# Side-chain swaps in a minibinder against a clan AA aspartic protease

The target was a bacterial clan AA aspartic protease.

Target sequence: MITGRVNADYEAVVVLDLQGLTGETRRLEAVVDTGFSGFLTVTPATAAELELPFLMMGRALLADGSEAQFPVHSAVVLWDDQPVSVDVEAADTTPLVGMRLLEGFRVCADAYDGGLVTIQLLT

Starting binder sequence: RRYSLNAEAYEEDGEWYYVDDGERYYLEDSETYFIEEDGEYILVAAGYVDDNFVILLIEEDEDGNYSALVSIYDVDPNNWRTTEIR

Predicted structure:
């Protein structure tokens, strides 16, 4: 089970560990975003620091109808204590956890500042 | 493919460029934003140089000069990852 907290900006925040090719890890905070259809976004600085392998260019349709473009990398996330291979978009937002990483899990958030967030494997 | 280098960076009339081997490379259709890591601000400029997507991670020294870690990404027009962020 993964746990986190709702913050003062009403974002459901979890902490995860991202691993680069050399086994170097980075702990990051990410916002659970069910409107994001990918796995995970990171900042371009994080992708560079971990030397994440480049896969291809990506694009996303944003809520305002515009299109954002960014490089897509590969990485490994420790997700519910399991290494999971993921695509990561190097984007200009706070790191996001998307529906592709949430697949097979139930997400619950108590929607107030300091509320509990849980992400639990469905059985 | 990705290629990286360290270069001097400059802003001219709201457009960023980097210098490699005496040549200037201007980012077209660029966006800029700040990220904060470990109490330090990193300025990011992202745009196109020719057919490549380019990201500058920009830092300013004590004298006001800019340097950048430049990442250059080959764009394959037939191979894109498409997602939504709504």
């Amino acid at each position: 089970m993964i746990t986190g907290r709702v913050n003062a900006d009403y974002e459901a925040v979890v902490v995860l560990d991202l691993q680069g090719l050399t086994g170097e890890t980075r702990r990051l905070e990410a916002v659970v975003d069910t409107g994001f259809s990918g796995f995970l976004t990171v900042t371009p600085a994080t992708a560079a620091e971990l030397e994440l392998p480049f896969l291809m260019m990506g694009r996303a349709l944003l809520a305002d109808g515009s299109e954002a473009q960014f490089p897509v990398h590969s990485a490994v996330v420790l997700w519910d204590d399991q290494p999971v291979s993921v695509d990561v978009e190097a984007a200009d937002t706070t790191p996001l956890v998307g529906m592709r990483l949430l697949e097979g899990f139930r997400v619950c958030a108590d929607a107030y500042d300091g509320g509990l967030v849980t992400i639990q494997l469905l059985t | 493919r990705r290629y990286s280098l360290n270069a001097e960076a400059y802003e001219e009339d709201g457009e960023w460029y980097y210098v490699d081997d005496g040549e200037r490379y201007y980012l077209e259709d660029s966006e800029t934003y700040f990220i904060e890591e470990d109490g330090e601000y990193i300025l990011v400029a992202a745009g196109y140089v020719d057919d490549n997507f380019v990201i500058l991670l920009i830092e300013e020294d004590e004298d006001g000069n800019y340097s950048a870690l430049v990442s250059i990404y080959d764009v394959d027009p037939n191979n894109w990852r498409t997602t939504e962020i709504r």

All structures and binding outcomes below were predicted by computation, and none was measured experimentally.

## 1. Arginine 1 to glycine

Arg1, at the binder's N-terminus, only grazed target Phe54. The swap to glycine was expected to improve binding over the starting design, and this variant became the reference, the design on which further swaps were made and judged. Gly1 grazed Phe54 just as lightly, so the contacts did not explain the gain.

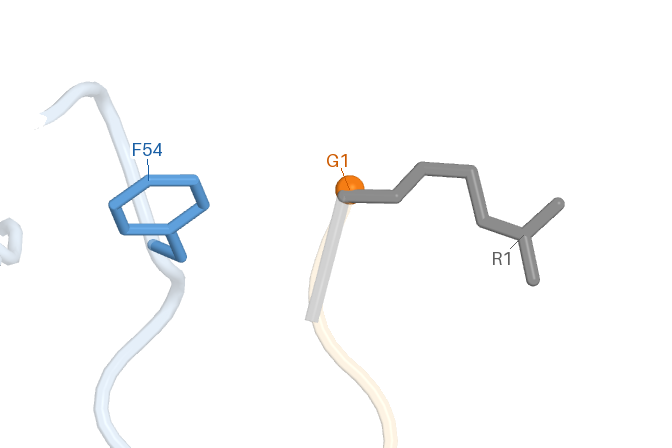
Arginine 1 to glycine beside target Phe54, with the old side chain in gray, the new residue in orange and the target's residues in blue. Only one of the repeated predictions is pictured each time, with dashes for its possible hydrogen bonds; some don't hold up in repeat predictions, and the text doesn't count them.

## 2. Tryptophan 80 to tyrosine

Trp80, in a binder loop, lay against target Met57, Gly58, Arg59 and Gln69. Introduced into the binder, tyrosine gave a lower predicted affinity and was dropped. Tyr80 no longer reached Gln69, although it kept the other contacts and binder Tyr73 gained a hydrogen bond to target His73. The smaller ring probably covered this surface less fully than the indole.

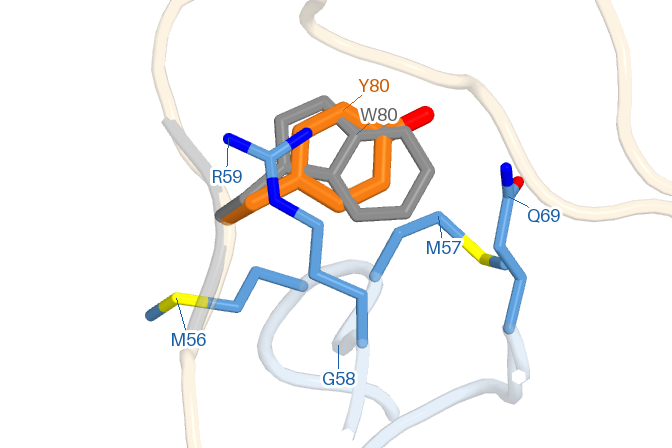
Tryptophan 80 to tyrosine, with target Met57, Gly58, Arg59 and Gln69.

## 3. Phenylalanine 53 to glutamate

Phe53, on the binder's sixth strand, rested on target Met57 and Pro71. Carrying glutamate there, the binder was predicted to bind far more weakly than the reference, which stayed in place. The variant could not be placed reliably on the target, so its contacts were unknown. A plausible cause was the cost of forcing a carboxylate against nonpolar side chains.

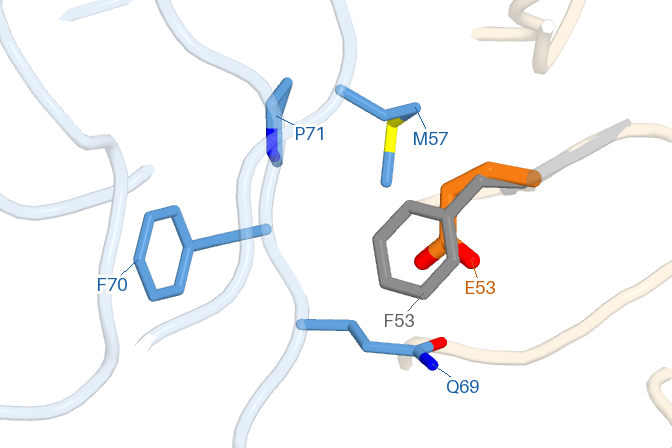
Phenylalanine 53 to glutamate, overlaid on the reference's pose, with target Met57, Gln69, Phe70 and Pro71.

## 4. Arginine 86 to valine

Arg86, the binder's last residue, shared a backbone hydrogen bond with target Gly35. In the prediction, the valine variant came out far behind the reference and was set aside. Val86 kept that bond and also leaned on Gly35, while binder Asp38 lost a salt bridge to target Arg26. A branched, nonpolar side chain may have suited this terminus poorly, but the contacts did not clearly account for so large a drop.

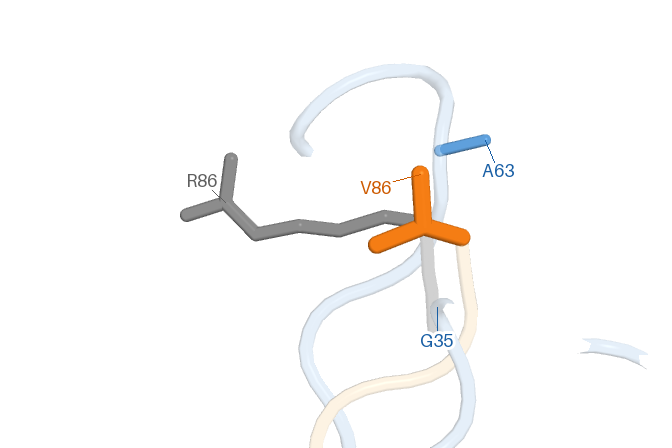
Arginine 86 to valine, with target Gly35 and Ala63.

## 5. Arginine 81 to tyrosine

Arg81, on the binder's eighth strand, paired through its backbone with target Met57 and Arg59. It also touched target Met56 and Val72 and formed a salt bridge with Asp87. The swap to tyrosine was expected to strengthen binding and was carried forward.

Tyr81 kept the pairing and nonpolar contacts, exchanged the salt bridge for a hydrogen bond to Asp87, and lay against both Asp87 and target Glu89. Binder Thr83 now touched and hydrogen-bonded to Glu89, and binder Glu37 reached target Ala45. Tyrosine probably suited this mixed surface by offering a ring to the nonpolar part and a hydroxyl to the acidic part.

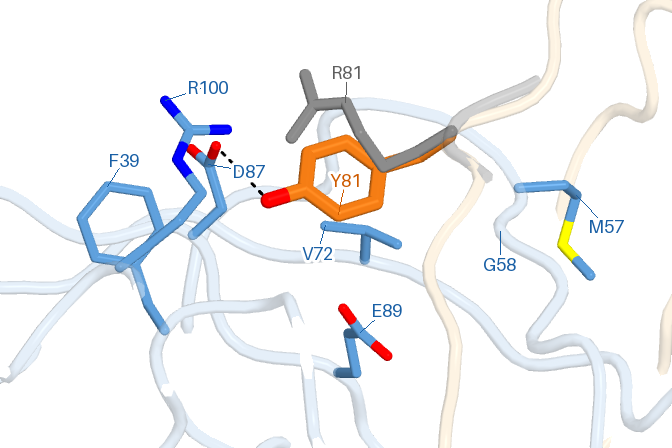
Arginine 81 to tyrosine, with target Met57, Val72, Asp87 and Glu89.

## 6. Arginine 2 to serine

Arg2, on the binder's first strand, touched target Phe54 and hydrogen-bonded to the backbone of target Leu52. Serine in its place gave an improved predicted affinity, and this variant became the reference. Ser2 still touched Phe54 but lacked the hydrogen bond, and binder Glu37 lost its contact with target Ala45. These losses did not explain the gain, though a short side chain may have been less costly to immobilize.

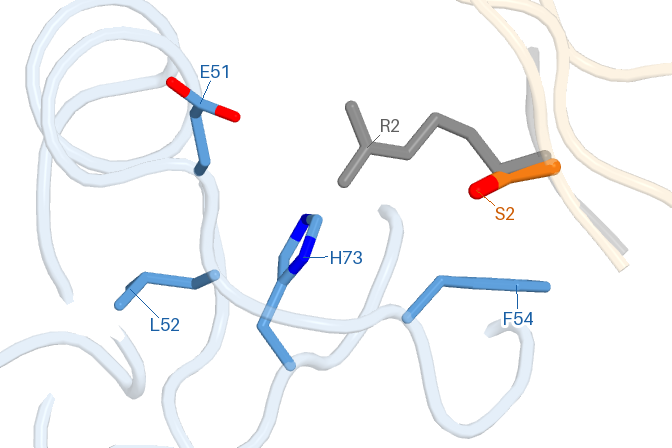
Arginine 2 to serine, with target Glu51, Leu52, Phe54 and His73.

## 7. Tyrosine 73 to phenylalanine

Tyr73, on the binder's seventh strand, sat against target Phe54, Pro71 and His73. With phenylalanine, the binder was essentially unchanged in modelled binding, and the reference kept tyrosine. Phe73 met the same residues, suggesting that the ring mattered more than the hydroxyl. Elsewhere, binder Glu37 gained a hydrogen bond to target Thr46, while binder Phe53 and Ile85 lost touch with target Phe70 and Leu96, respectively.

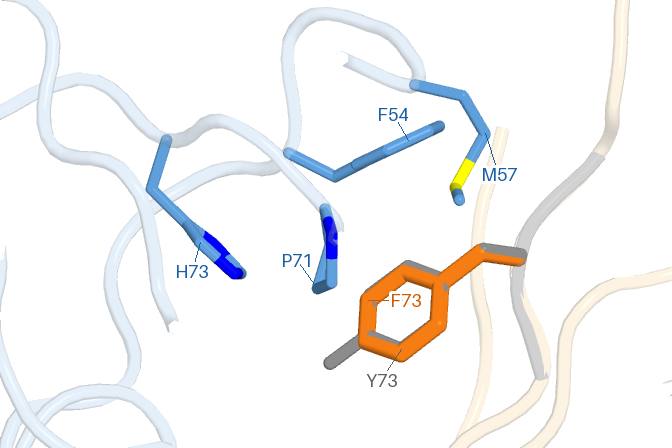
Tyrosine 73 to phenylalanine, with target Phe54, Met57, Pro71 and His73.

## 8. Phenylalanine 53 to leucine

In the current reference, binder Phe53 contacted target Met57, Gln69, Phe70 and Pro71. The leucine variant was predicted to fall far behind and was not kept. Leu53 retained all but Gln69, while binder Tyr48 stopped packing against that glutamine and binder Ile55 lost target Pro44. Nonpolar character alone seemed insufficient, and the broad, flat ring may also have helped seat its neighbors.

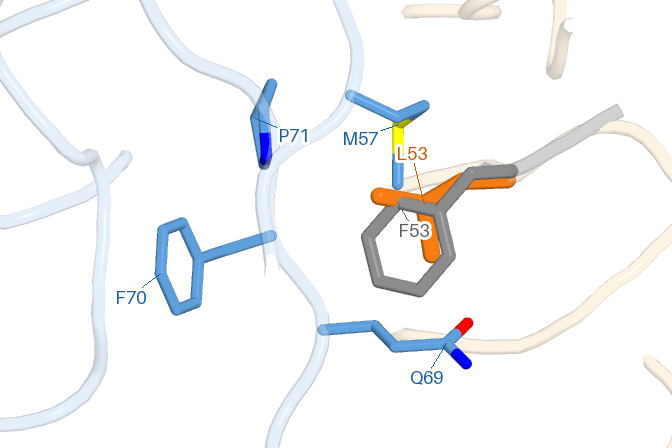
Phenylalanine 53 to leucine, with target Met57, Gln69, Phe70 and Pro71.

## 9. Tyrosine 81 to glutamate

Binder Tyr81 lay against target Met56, Val72, Asp87 and Glu89, with a hydrogen bond to Asp87. The swap to glutamate was expected to weaken binding, so tyrosine stayed. Glu81 preserved the backbone pairing but lost the bond to Asp87 and the packing against Glu89. It also brought a negative charge close to both acids, and repulsion probably contributed to the decline.

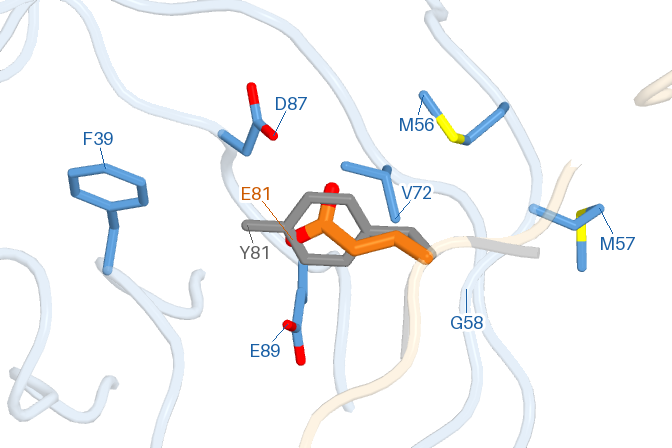
Tyrosine 81 to glutamate, with target Met56, Val72, Asp87 and Glu89.

## 10. Phenylalanine 53 to isoleucine

Binder Phe53 covered the target patch of Met57, Gln69, Phe70 and Pro71. Introduced here, isoleucine gave a severely compromised predicted affinity and was discarded. No dependable binding geometry emerged from which to read contacts. Taken with glutamate and leucine, the result suggested that the site depended on the size and shape of the aromatic ring.

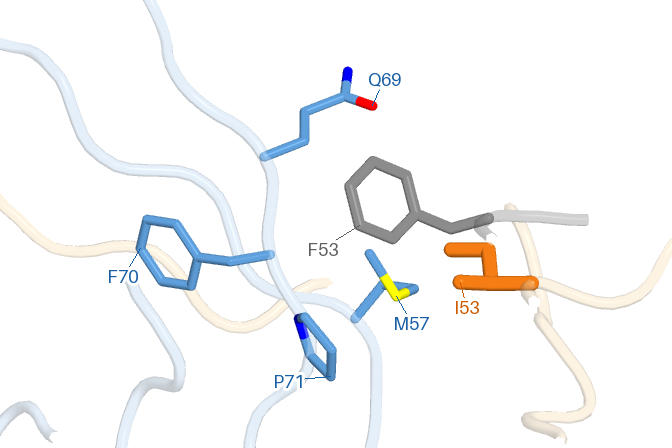
Phenylalanine 53 to isoleucine, overlaid on the reference's pose, with target Met57, Gln69, Phe70 and Pro71.

## 11. Glutamate 84 to asparagine

Glu84, on the binder's eighth strand, held target Ser37 through backbone hydrogen bonds. Carrying asparagine, the binder roughly matched the reference in predicted binding, and the swap was not adopted. Asn84 made the same bonds, which probably depended little on the side chain. Binder Phe53 lost target Phe70 and binder Ile85 lost target Leu62, with no evident penalty.

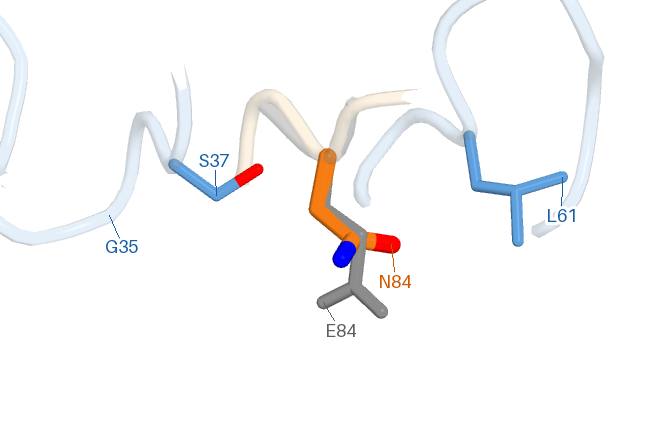
Glutamate 84 to asparagine, with target Gly35, Ser37 and Leu61.

## 12. Isoleucine 42 to asparagine

Ile42, on the binder's fifth strand, only brushed target Ala45. The asparagine variant was computed to trail the reference and was dropped. Asn42 had no lasting contact with the target, binder Ile35 lost target Thr43, and binder Glu37 lost its salt bridge to target Arg26. Isoleucine favors β-strands and may have supported the sheet that presented those residues.

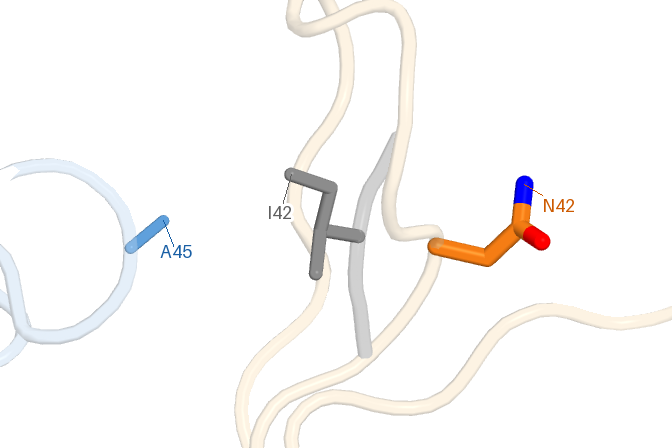
Isoleucine 42 to asparagine, with target Ala45.

## 13. Threonine 82 to tyrosine

Thr82, on the binder's eighth strand, made only glancing contact with target Arg59. The swap to tyrosine was expected to leave binding about as it was, and threonine stayed. Tyr82 settled against Arg59, while binder Phe53 and Ile85 lost target Phe70 and Leu96, respectively. The added packing apparently brought no net benefit.

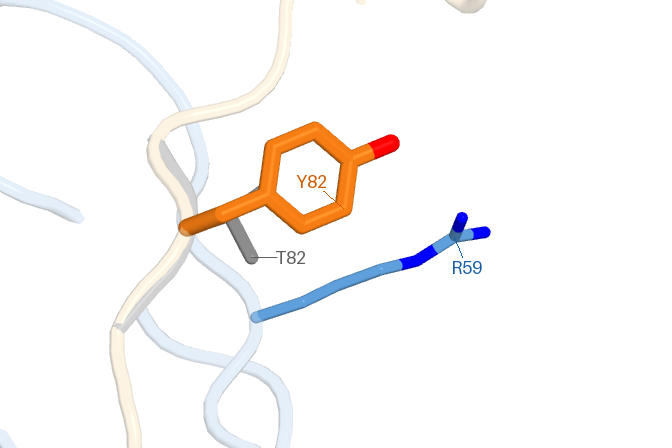
Threonine 82 to tyrosine, with target Arg59.

## 14. Isoleucine 85 to lysine

Ile85, ending the binder's eighth strand, nestled against target Phe36, Ala60, Leu62 and Leu96, and its backbone paired with target Leu61 and Ala63. With lysine introduced, predicted affinity was roughly conserved, and the reference stood. Lys85 kept everything except Leu96 and added a salt bridge to target Asp92. Its long hydrocarbon stem probably stood in for isoleucine, with the salt bridge perhaps offsetting the lost packing.

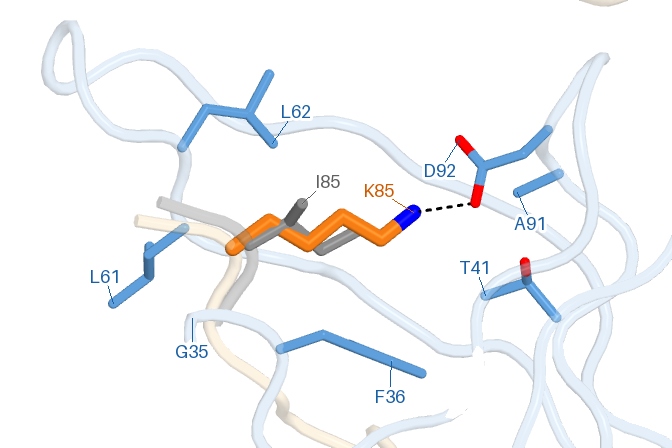
Isoleucine 85 to lysine, with target Phe36, Leu61, Leu62 and Asp92.

## 15. Glutamate 84 to aspartate

Binder Glu84 engaged target Ser37 through its backbone. Carrying the shorter aspartate, the binder was about unchanged in computed binding, so glutamate remained. Asp84 kept the hydrogen bonds, although binder Ile85 lost target Leu96. As with asparagine, the main chain seemed to do the work at this position.

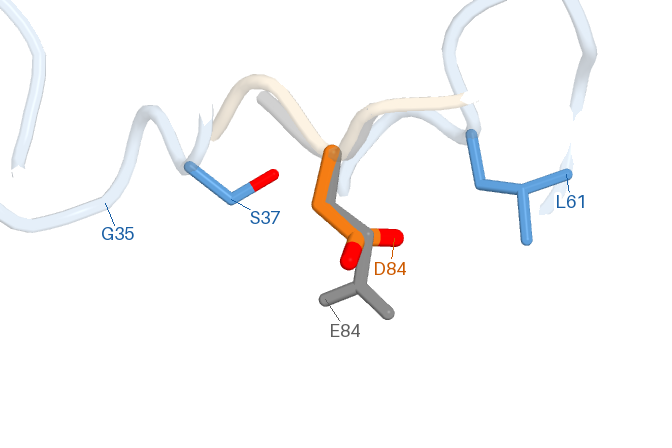
Glutamate 84 to aspartate, with target Gly35, Ser37 and Leu61.

## 16. Arginine 86 to asparagine

Binder Arg86 had its backbone bond to target Gly35 and, in this reference, also touched target Ala63. The asparagine variant was predicted to come out level with the reference and was not retained. Asn86 kept the bond and leaned on Gly35 instead of Ala63, while binder Ile85 lost target Leu96.

Valine had made the same local contacts and fared far worse, albeit on an earlier reference. The positive charge therefore appeared dispensable, while polarity or an unbranched β-carbon may have mattered.

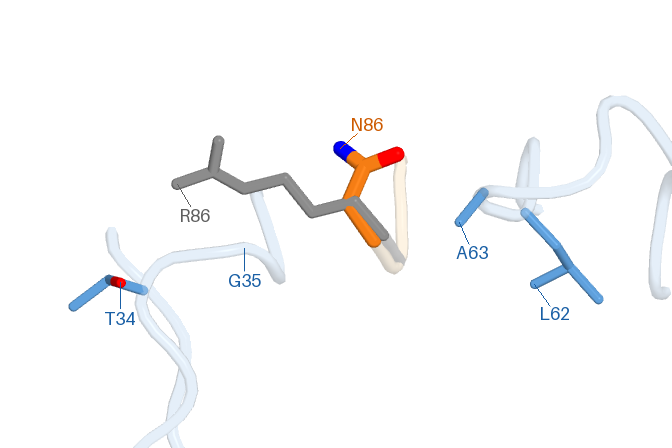
Arginine 86 to asparagine, with target Thr34, Gly35, Leu62 and Ala63.

## 17. Isoleucine 42 to glycine

Binder Ile42 lay just within reach of target Ala45. The swap to glycine was expected to weaken binding and was not kept. Gly42 made no consistent target contact, and binder Phe53 lost target Phe70, a change also seen in neutral variants. Glycine and asparagine both favor strands less than isoleucine does, so a less stable binder sheet was a plausible cause of both results.

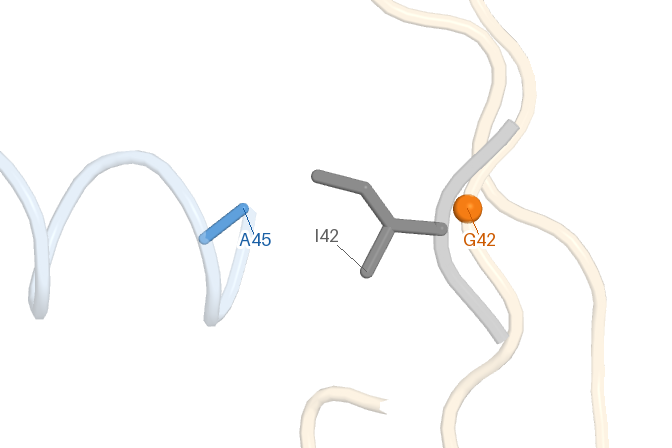
Isoleucine 42 to glycine, with target Ala45.

## The final design

The best design was variant 6, which combined arginine 1 to glycine, arginine 2 to serine and arginine 81 to tyrosine. It was predicted to bind far better than the start, and its interface was modelled with confidence.

Final sequence: GSYSLNAEAYEEDGEWYYVDDGERYYLEDSETYFIEEDGEYILVAAGYVDDNFVILLIEEDEDGNYSALVSIYDVDPNNWYTTEIR

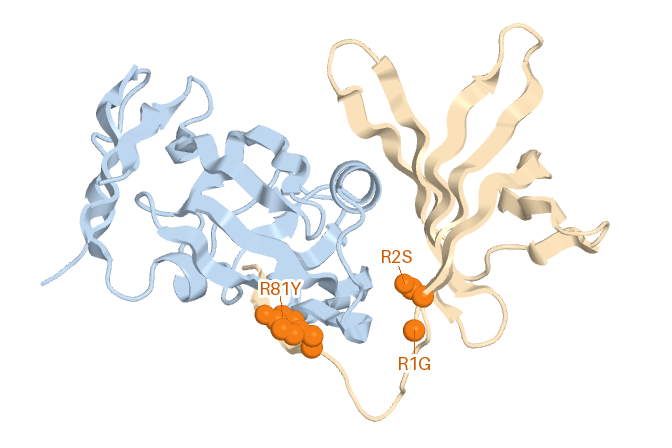
The whole final complex, with the target in pale blue, the binder in pale orange and the side chains that differ from the start as orange spheres.

## What the target wanted from a binder

The predictions favored aromatic side chains over the target surface around Met57 and Pro71. Binder Phe53 was especially sensitive, with glutamate, leucine and isoleucine all far worse. Binder position 80 preferred tryptophan to tyrosine, while position 73 accepted tyrosine or phenylalanine. Binder Tyr33, Ile35, Glu37, Tyr48, Ile55, Leu57 and Val75 also contacted the target, but were never swapped.

The binder's C-terminal stretch held the target through backbone hydrogen bonds from positions 81 and 83 to 86. At 81, beside target Asp87 and Glu89, the predictions favored tyrosine over arginine or glutamate. Other binder positions here were more tolerant: 82 took threonine or tyrosine, 84 took glutamate, aspartate or asparagine, 85 took isoleucine or lysine, and 86 took arginine or asparagine.

At the margins, the predictions favored glycine and serine over arginine at binder positions 1 and 2, and isoleucine at 42 despite its slight contact. They argued against removing the ring at 53, shrinking it at 80, placing an acid at 81 or valine at 86, and putting a poor strand former at 42.